# Shaping a helical minibinder for an outer membrane beta-barrel

The target is an outer membrane protein beta-barrel domain-containing protein, and the sequence used here may cover just one domain of it. Its site lies mainly across a set of beta strands, where hydrophobic side chains are bordered by polar and charged ones.

Target sequence: MRKIFPFILLGMSSSFVHADLASYLPEAKLKNANVSTLNAGAGITQQMAHLQGEWVNPYGIAYAKAGFFINGDNEPAGQVGFRYPVILSGTEKNGYYLGVYGGSLRSKATRNDDKVAYGGGVDLSYVWLNKERISTLSVGLGVGSELHDGNATILERKPLLQIAYTLSVGL

The starting binder has 64 residues and meets the site with two helices joined by a loop.

Starting binder sequence: QEEELILEALRSIMKVLVKVFKEIIKKYLKDSDDDDEDAVIDKIAAEIALEFLDEVEEALRQQQ

Folding the sequences together gives this model.
Amino acid sequence: MRKIFPFILLGMSSSFVHADLASYLPEAKLKNANVSTLNAGAGITQQMAHLQGEWVNPYGIAYAKAGFFINGDNEPAGQVGFRYPVILSGTEKNGYYLGVYGGSLRSKATRNDDKVAYGGGVDLSYVWLNKERISTLSVGLGVGSELHDGNATILERKPLLQIAYTLSVGL
Amino acid sequence: QEEELILEALRSIMKVLVKVFKEIIKKYLKDSDDDDEDAVIDKIAAEIALEFLDEVEEALRQQQ
């Protein structure tokens, strides 16, 4: 079977490129030499400054964020999420992840205090593995609760853009 | 075999998400109020997001 595959590719190369995607997709595990199972770090997620923990498991990366919004009265905030690797490449196994997240999305000021919109979303991420470090850039869209100040709507129920950059190190 | 089908499905979902994200973010940029400080920050974030989504789209093309 596998000895025949190179001949099929050579025979078909004149017409189009047809990659065997299974041969380019590593296990969900990340590169073992430079990636700890548990990692701790910090980052910025849209308007939230936070610390985080990341758990690298066979299926992907689970994480929890805890921090505060940097706008207004610095409301406490948190998120949890999970990323699954879809496209990994190179010897470092950097790549693109599909993820989901939930928790605190936005904080808006009111007369008395800041209010926090909670919700969830989906994101696309690029993850760099640089020896015992994990860097992540994420772009997500989420939907959260509507926020009001009295009768005024100060945050509508609509897609909320979320850009995040995080850095974690192995424990 | 099932793992391979799951990964193909995930790449297809990613393609759809890239298109949907781009459409929503472009509409957000078009409709933004330039006088609002939060809107300015959101515009910068949206431009970065669109560049990232272009990279995701290119990576998906290279997987065919």

All structures are computed, and every verdict on binding is a prediction from a modeled interface, not a measurement. Each variant is built on the best design so far, called the reference, and compared with it. Mutations are always in the binder.

## 1. Positions 14 and 24

Problem: In helix 1, M14 rests against target V86, Y96, L98 and L124, and I24 against target L141 and P159. What happens with M to L at position 14 and I to Y at position 24?

Solution: Predicted affinity falls sharply, so the starting design remains the reference. Y24 keeps its neighbors and hydrogen-bonds to the target's P159 backbone, but L14 loses target Y96 and L98. The shorter, branched leucine may lack methionine's reach, although either mutation could be responsible.

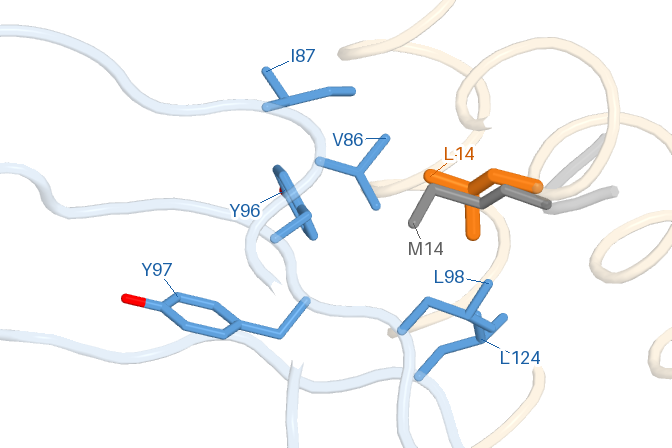
M to L at position 14 near target V86, Y96, L98 and L124, with the old side chain gray, the new one orange and target residues blue. Throughout, dashed lines are the polar contacts of just the one model drawn; the discussion ignores those that don't recur across predictions.

## 2. Positions 7 and 56

Problem: L7 in helix 1 only grazes target Y84, while V56 in helix 2 lies against target Y96. What follows from L to M at position 7 and V to L at position 56?

Solution: Predicted affinity is essentially unchanged, and the reference stays. M7 reaches target P26, K29, Y84 and V86, and L56 adds target L124. These gains may be offset by binder I48 leaving target I163 and binder E3 approaching the like-charged target E27.

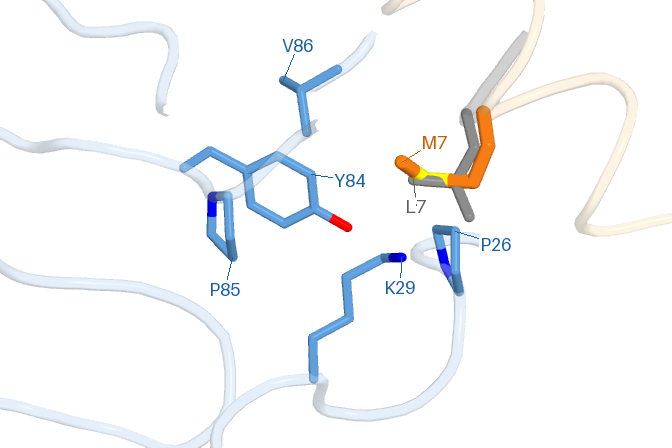
L to M at position 7 near target P26, K29, Y84 and V86, with the old binder overlaid on the new pose.

## 3. Positions 21 and 49

Problem: F21 in helix 1 covers target V122, D123, L124, V139, G140 and L141. A49 in helix 2 sits against target V139 and I163. How does the binder fare with F to L at position 21 and A to T at position 49?

Solution: The pair is predicted to weaken binding greatly and is discarded. L21 retains only target V139 and L141, and T49 loses target I163. Leucine probably covers too little of this patch, and threonine may fit poorly where alanine nestles.

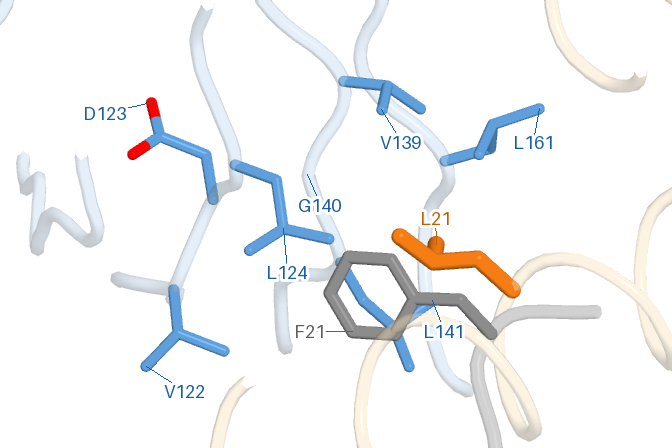
F to L at position 21 beside target V122, L124, V139 and L141.

## 4. Positions 24, 47 and 60

Problem: I24 contacts target L141 and P159. In helix 2, E47 has no lasting partner and L60 leans on target I87. What is the effect of I to T at position 24, E to D at position 47 and L to V at position 60?

Solution: Predicted affinity drops steeply, and the reference stands. The variant cannot be placed reliably on the target, so contacts offer no explanation. Two hydrophobic side chains shrink, and all three replacements favor helices less, which may contribute.

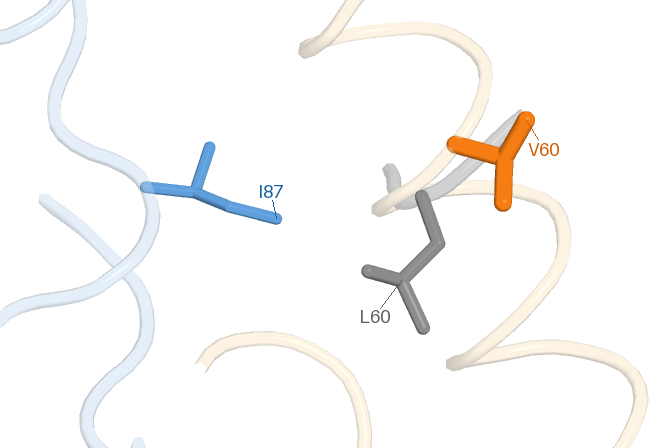
L to V at position 60 near target I87, with the variant overlaid on the earlier design's pose.

## 5. Positions 17, 38 and 49

Problem: L17 in helix 1 touches target V122 and L124. In helix 2, D38 forms a salt bridge with target K108, and A49 meets target V139 and I163. What comes of L to I at position 17, D to H at position 38 and A to G at position 49?

Solution: This set is predicted to weaken binding and is not kept. I17 loses target V122, H38 gives up the salt bridge, and G49 only skims alanine's partners. Thinner packing is a plausible cause, but the three effects cannot be separated.

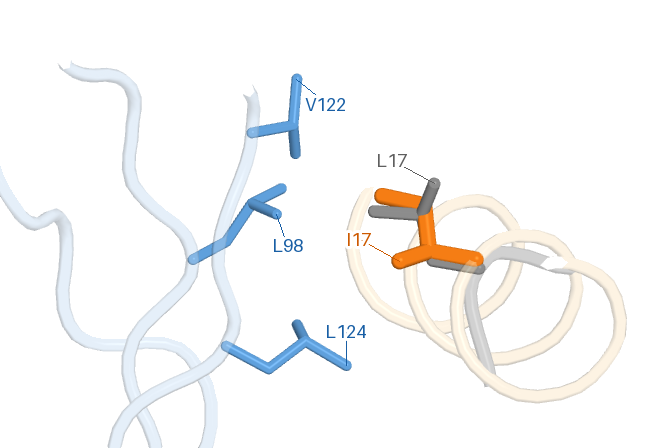
L to I at position 17 near target L98, V122 and L124, with the old binder overlaid on the new pose.

## 6. Positions 7 and 60

Problem: L7 brushes target Y84, and L60 rests on target I87. How does binding respond to L to R at position 7 and L to F at position 60?

Solution: A large fall in predicted affinity leaves the reference in place. R7 forms a salt bridge with target E27 and F60 still meets I87, but binder L17 and F21 both lose target V122. An exposed salt bridge may be poor compensation for disturbed central packing.

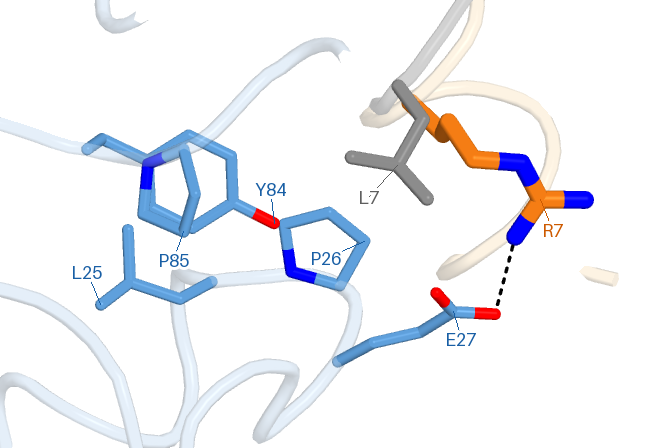
L to R at position 7 near target P26, E27 and Y84.

## 7. Positions 38, 42 and 63

Problem: Along helix 2, D38 pairs with target K108, D42 hydrogen-bonds to target Q46, and Q63 touches target I87. What results from D to E at positions 38 and 42, together with Q to M at position 63?

Solution: Predicted affinity falls, and the variant is set aside. The longer acids switch partners: E38 hydrogen-bonds to target Q47, and E42 pairs with target R106. M63 stays on I87, while binder L10 loses target V86. Preserving charge does not preserve geometry, though these exchanges do not clearly explain the decline.

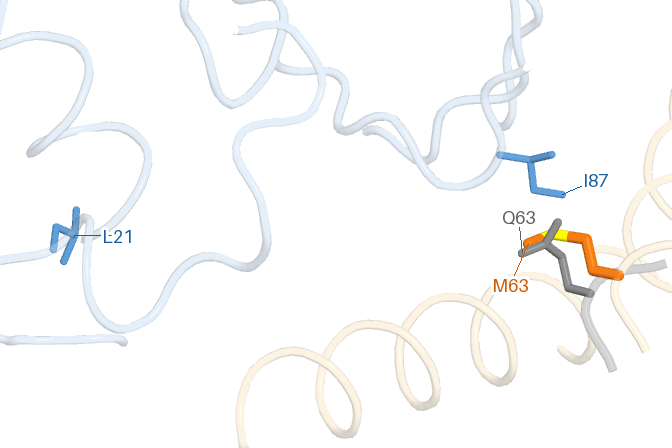
Q to M at position 63 near target L21 and I87.

## 8. Positions 17, 18 and 48

Problem: L17 lies on target V122 and L124, neighboring V18 grazes target L124, and I48 in helix 2 meets target I163. What happens with L to I at position 17, V to S at position 18 and I to L at position 48?

Solution: The combination is predicted to weaken binding severely, so the reference holds. No dependable pose emerges, leaving the cause uncertain. Serine removes hydrophobic surface, and the two isomer swaps change shape in ways that could disrupt packing.

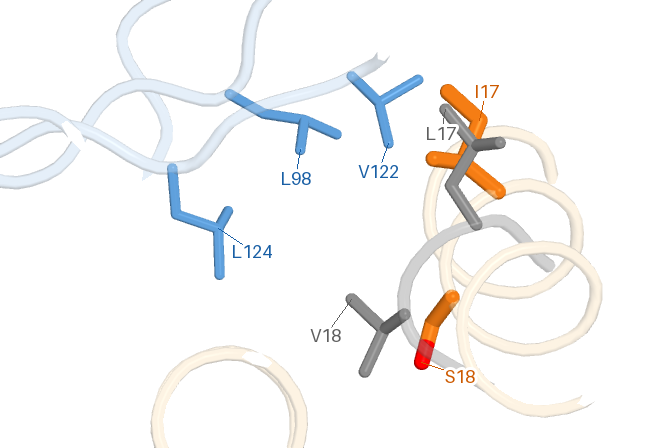
L to I at position 17 and V to S at position 18 near target L98, V122 and L124.

## 9. Positions 11, 21 and 63

Problem: R11 in helix 1 lies against target V86, F21 spans the patch around target L124, V139 and L141, and Q63 touches target I87. What follows from R to I at position 11, F to R at position 21 and Q to F at position 63?

Solution: Predicted affinity plunges, and none of these mutations is retained. The binder has no trustworthy placement to inspect. R21 is the likeliest culprit on chemical grounds, because burying a charge on a largely nonpolar patch is costly.

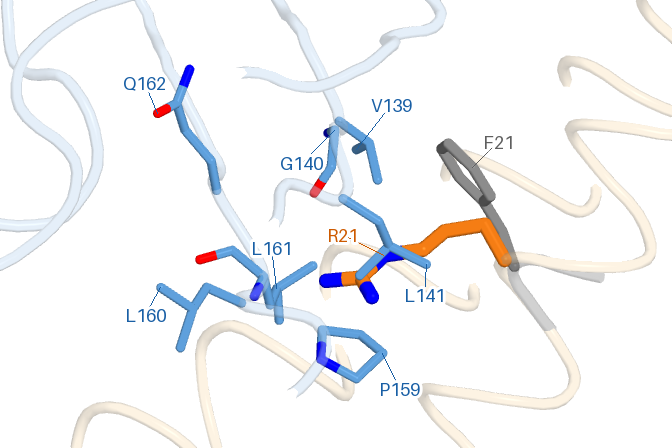
F to R at position 21 near target V139, G140, L141 and L161, with the variant overlaid on the earlier design's pose.

## 10. Positions 21, 48 and 52

Problem: F21 covers its central patch, and I48 contacts target I163. F52 in helix 2 spreads over target Y96, L124, S125, Y126, L137 and V139. What is the effect of F to Y at positions 21 and 52, with I to R at position 48?

Solution: Predicted affinity falls a long way, and the reference is unchanged. Both tyrosines hydrogen-bond to the target backbone, Y21 at V122 and Y52 at L124, S125 and Y126. However, Y21 loses packing on target V122, D123, L124 and V139, Y52 loses it on target Y96 and Y126, and R48 finds no stable partner. The new bonds apparently cannot repay the lost packing.

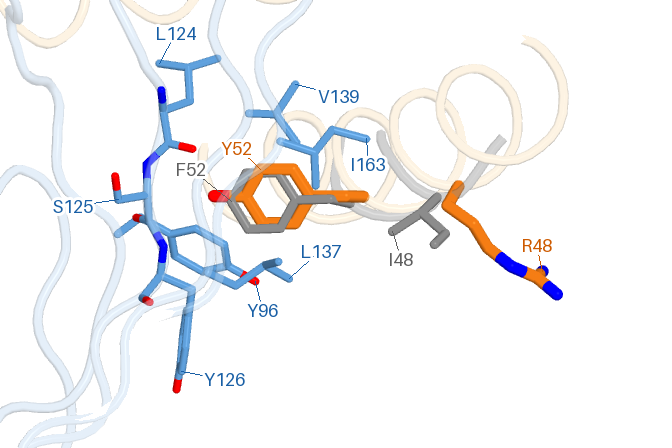
F to Y at position 52 and I to R at position 48 near target Y96, L124, Y126, V139 and I163.

## 11. Positions 4, 17 and 38

Problem: E4 in helix 1 has no regular partner, L17 touches target V122 and L124, and D38 pairs with target K108. How does the binder fare with E to A at position 4, L to M at position 17 and D to L at position 38?

Solution: Predicted affinity holds about level, so the reference stays. M17 adds target L98 and D123, A4 and L38 make no lasting contact, and binder M14 loses target Y96. Either the salt bridge is dispensable or methionine's wider packing offsets its loss.

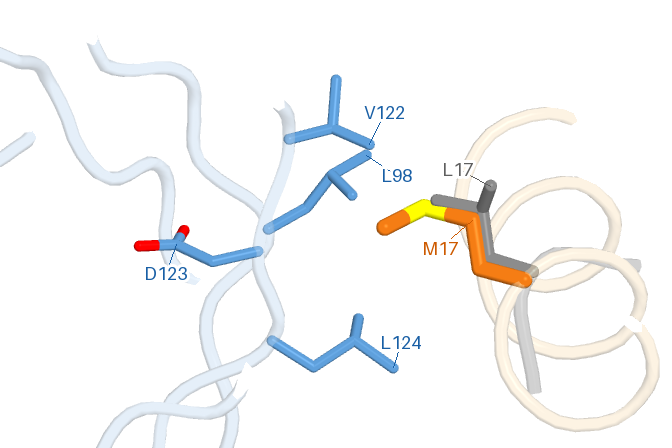
L to M at position 17 beside target L98, V122, D123 and L124.

## 12. Positions 10 and 21

Problem: L10 in helix 1 rests on target Y84 and V86, and F21 lies across target L124, V139, L141 and their neighbors. What comes of L to M at position 10 and F to K at position 21?

Solution: These mutations are predicted to weaken binding drastically and are dropped. The binder shifts, neither new residue holds a contact, and binder M14 leaves target V86, Y96 and L98. Binder Y28 and I41 gain contacts elsewhere. As with arginine, a charge at position 21 probably clashes with the nonpolar surface.

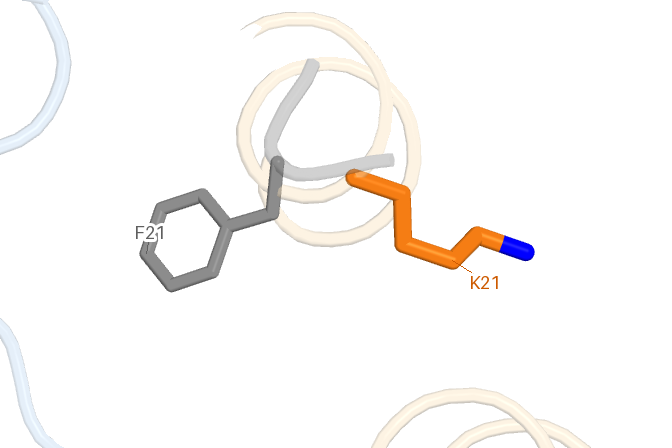
F to K at position 21, with the old binder overlaid on the new pose and no target residue near enough to draw.

## 13. Positions 4 and 9

Problem: Neither E4 nor A9 in helix 1 touches the target consistently. What results from E to K at position 4 and A to L at position 9?

Solution: There is no appreciable change in predicted affinity, and the reference remains. Both replacements also stay clear of the target, which likely explains why a reversed charge and added bulk matter so little.

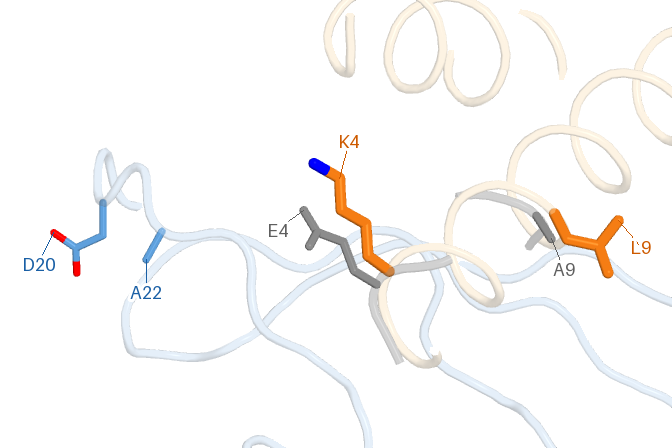
E to K at position 4 and A to L at position 9, shown with target D20 and A22.

## 14. Positions 2 and 41

Problem: E2 in helix 1 and I41 in helix 2 both lack a consistent target partner. What happens with E to S at position 2 and I to Y at position 41?

Solution: Predicted affinity rises, and this variant becomes the reference. Y41 lies against target Q46 and Q47 and hydrogen-bonds to the Q46 backbone. Binder D36 gains a salt bridge with target K108, and binder D38 a hydrogen bond to target Q47. Since S2 still makes no steady contact, tyrosine is the likelier contributor, with a ring and hydroxyl that suit this polar edge.

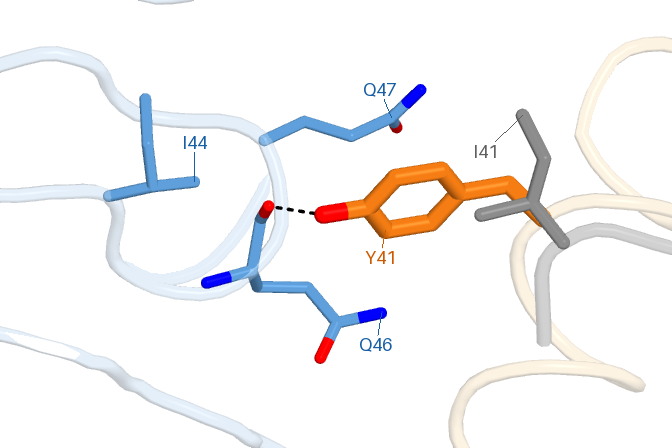
I to Y at position 41 beside target I44, Q46 and Q47.

## 15. Positions 41 and 46

Problem: Binder Y41 engages target Q46 and Q47, while binder A46 in helix 2 just reaches target L161. What follows from Y to Q at position 41 and A to E at position 46?

Solution: The pair is predicted to weaken binding, so the reference keeps Y41 and A46. Both replacements only graze the target. Binder D36 loses its salt bridge, and binder Y28 its hydrogen bond to the target's P159 backbone. Polarity alone seems insufficient at position 41, although E46 may share the blame.

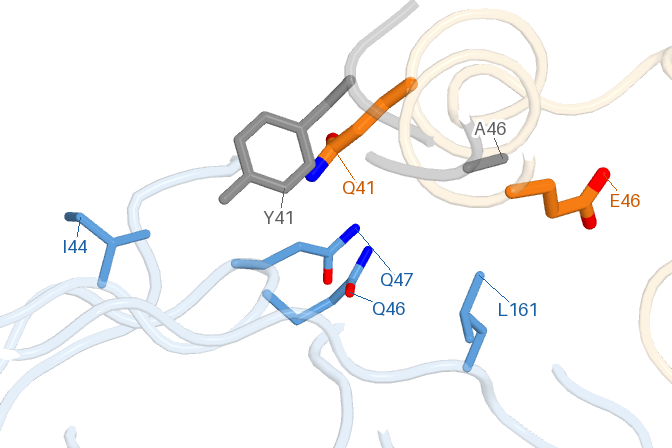
Y to Q at position 41 and A to E at position 46 near target Q46, Q47 and L161.

## 16. Positions 3, 21 and 36

Problem: E3 in helix 1 brushes target K29, F21 covers the central patch, and D36 in the loop pairs with target K108. What is the effect of E to I at position 3, F to Y at position 21 and D to R at position 36?

Solution: Predicted affinity declines, and the mutations are not carried forward. I3 touches target E27. Y21 again hydrogen-bonds to the target's V122 backbone while losing target D123, L124 and V139, and R36 puts a positive charge beside target K108. Reduced packing and repulsion may both contribute.

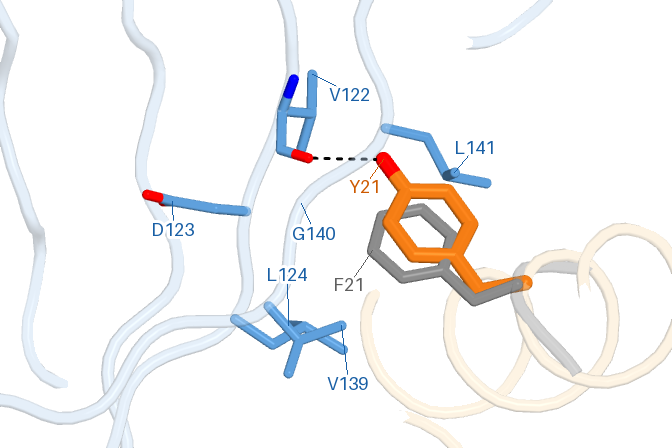
F to Y at position 21 beside target V122, L124, V139 and L141.

## 17. Positions 21, 25 and 45

Problem: F21 spans target V122 to L124 and V139 to L141, and I25 in helix 1 rests on target L161. A45 in helix 2 now only skims target Q46, L161 and I163. How does the binder fare with F to M at position 21, I to A at position 25 and A to L at position 45?

Solution: Together they are predicted to strengthen binding, giving a new reference. M21 keeps all of phenylalanine's partners except V122, and L45 settles against target Q46 and I163. A25 largely releases target L161, which binder Y28 now engages through packing and a backbone hydrogen bond. The D36 salt bridge is lost. Flexible methionine may preserve coverage that leucine cannot, while L45 fills a gap, but no mutation can be credited alone.

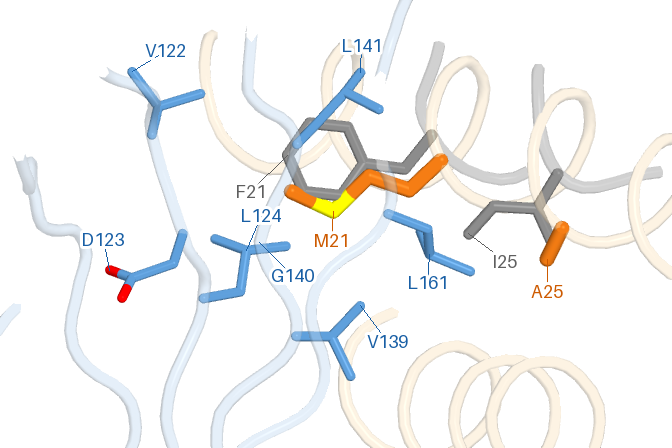
F to M at position 21 and I to A at position 25 near target L124, V139, L141 and L161.

## What the target asks of a binder

Variant 17 is the best design overall, with a confidently modeled interface and higher predicted affinity than the start. It carries S2 and Y41 from variant 14, plus M21, A25 and L45.

Final binder sequence: QSEELILEALRSIMKVLVKVMKEIAKKYLKDSDDDDEDAVYDKILAEIALEFLDEVEEALRQQQ

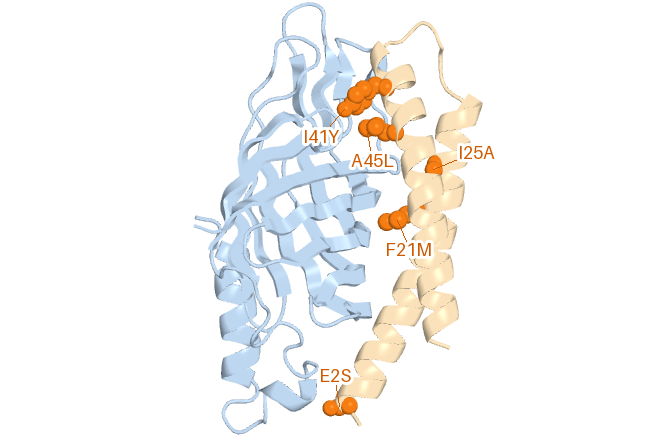
The final complex, with the target pale blue, the binder pale orange and side chains that differ from the start shown as orange spheres.

The predictions favor broad hydrophobic coverage of the strands. In helix 1, that means L10 and M14 around target V86, leucine or methionine at position 17, methionine or phenylalanine at position 21 over target L124, V139 and L141, and I24 beside target P159. In helix 2, it means L45 and a small A49 at target I163, F52 across target Y96 and Y126, and L60 at target I87.

At the edges, the favored design uses tyrosines that both pack and hydrogen-bond: Y41 at target Q46 and Q47, and Y28 at target L161. Binder D38 and D42 meet target K108 and Q46, while binder positions 4 and 9 appear tolerant.

The predictions disfavor charge, tyrosine or leucine at position 21, a positive charge facing target K108, and trading central packing for a hydrogen bond or salt bridge. Because every variant combines mutations, these preferences for individual positions remain inferences.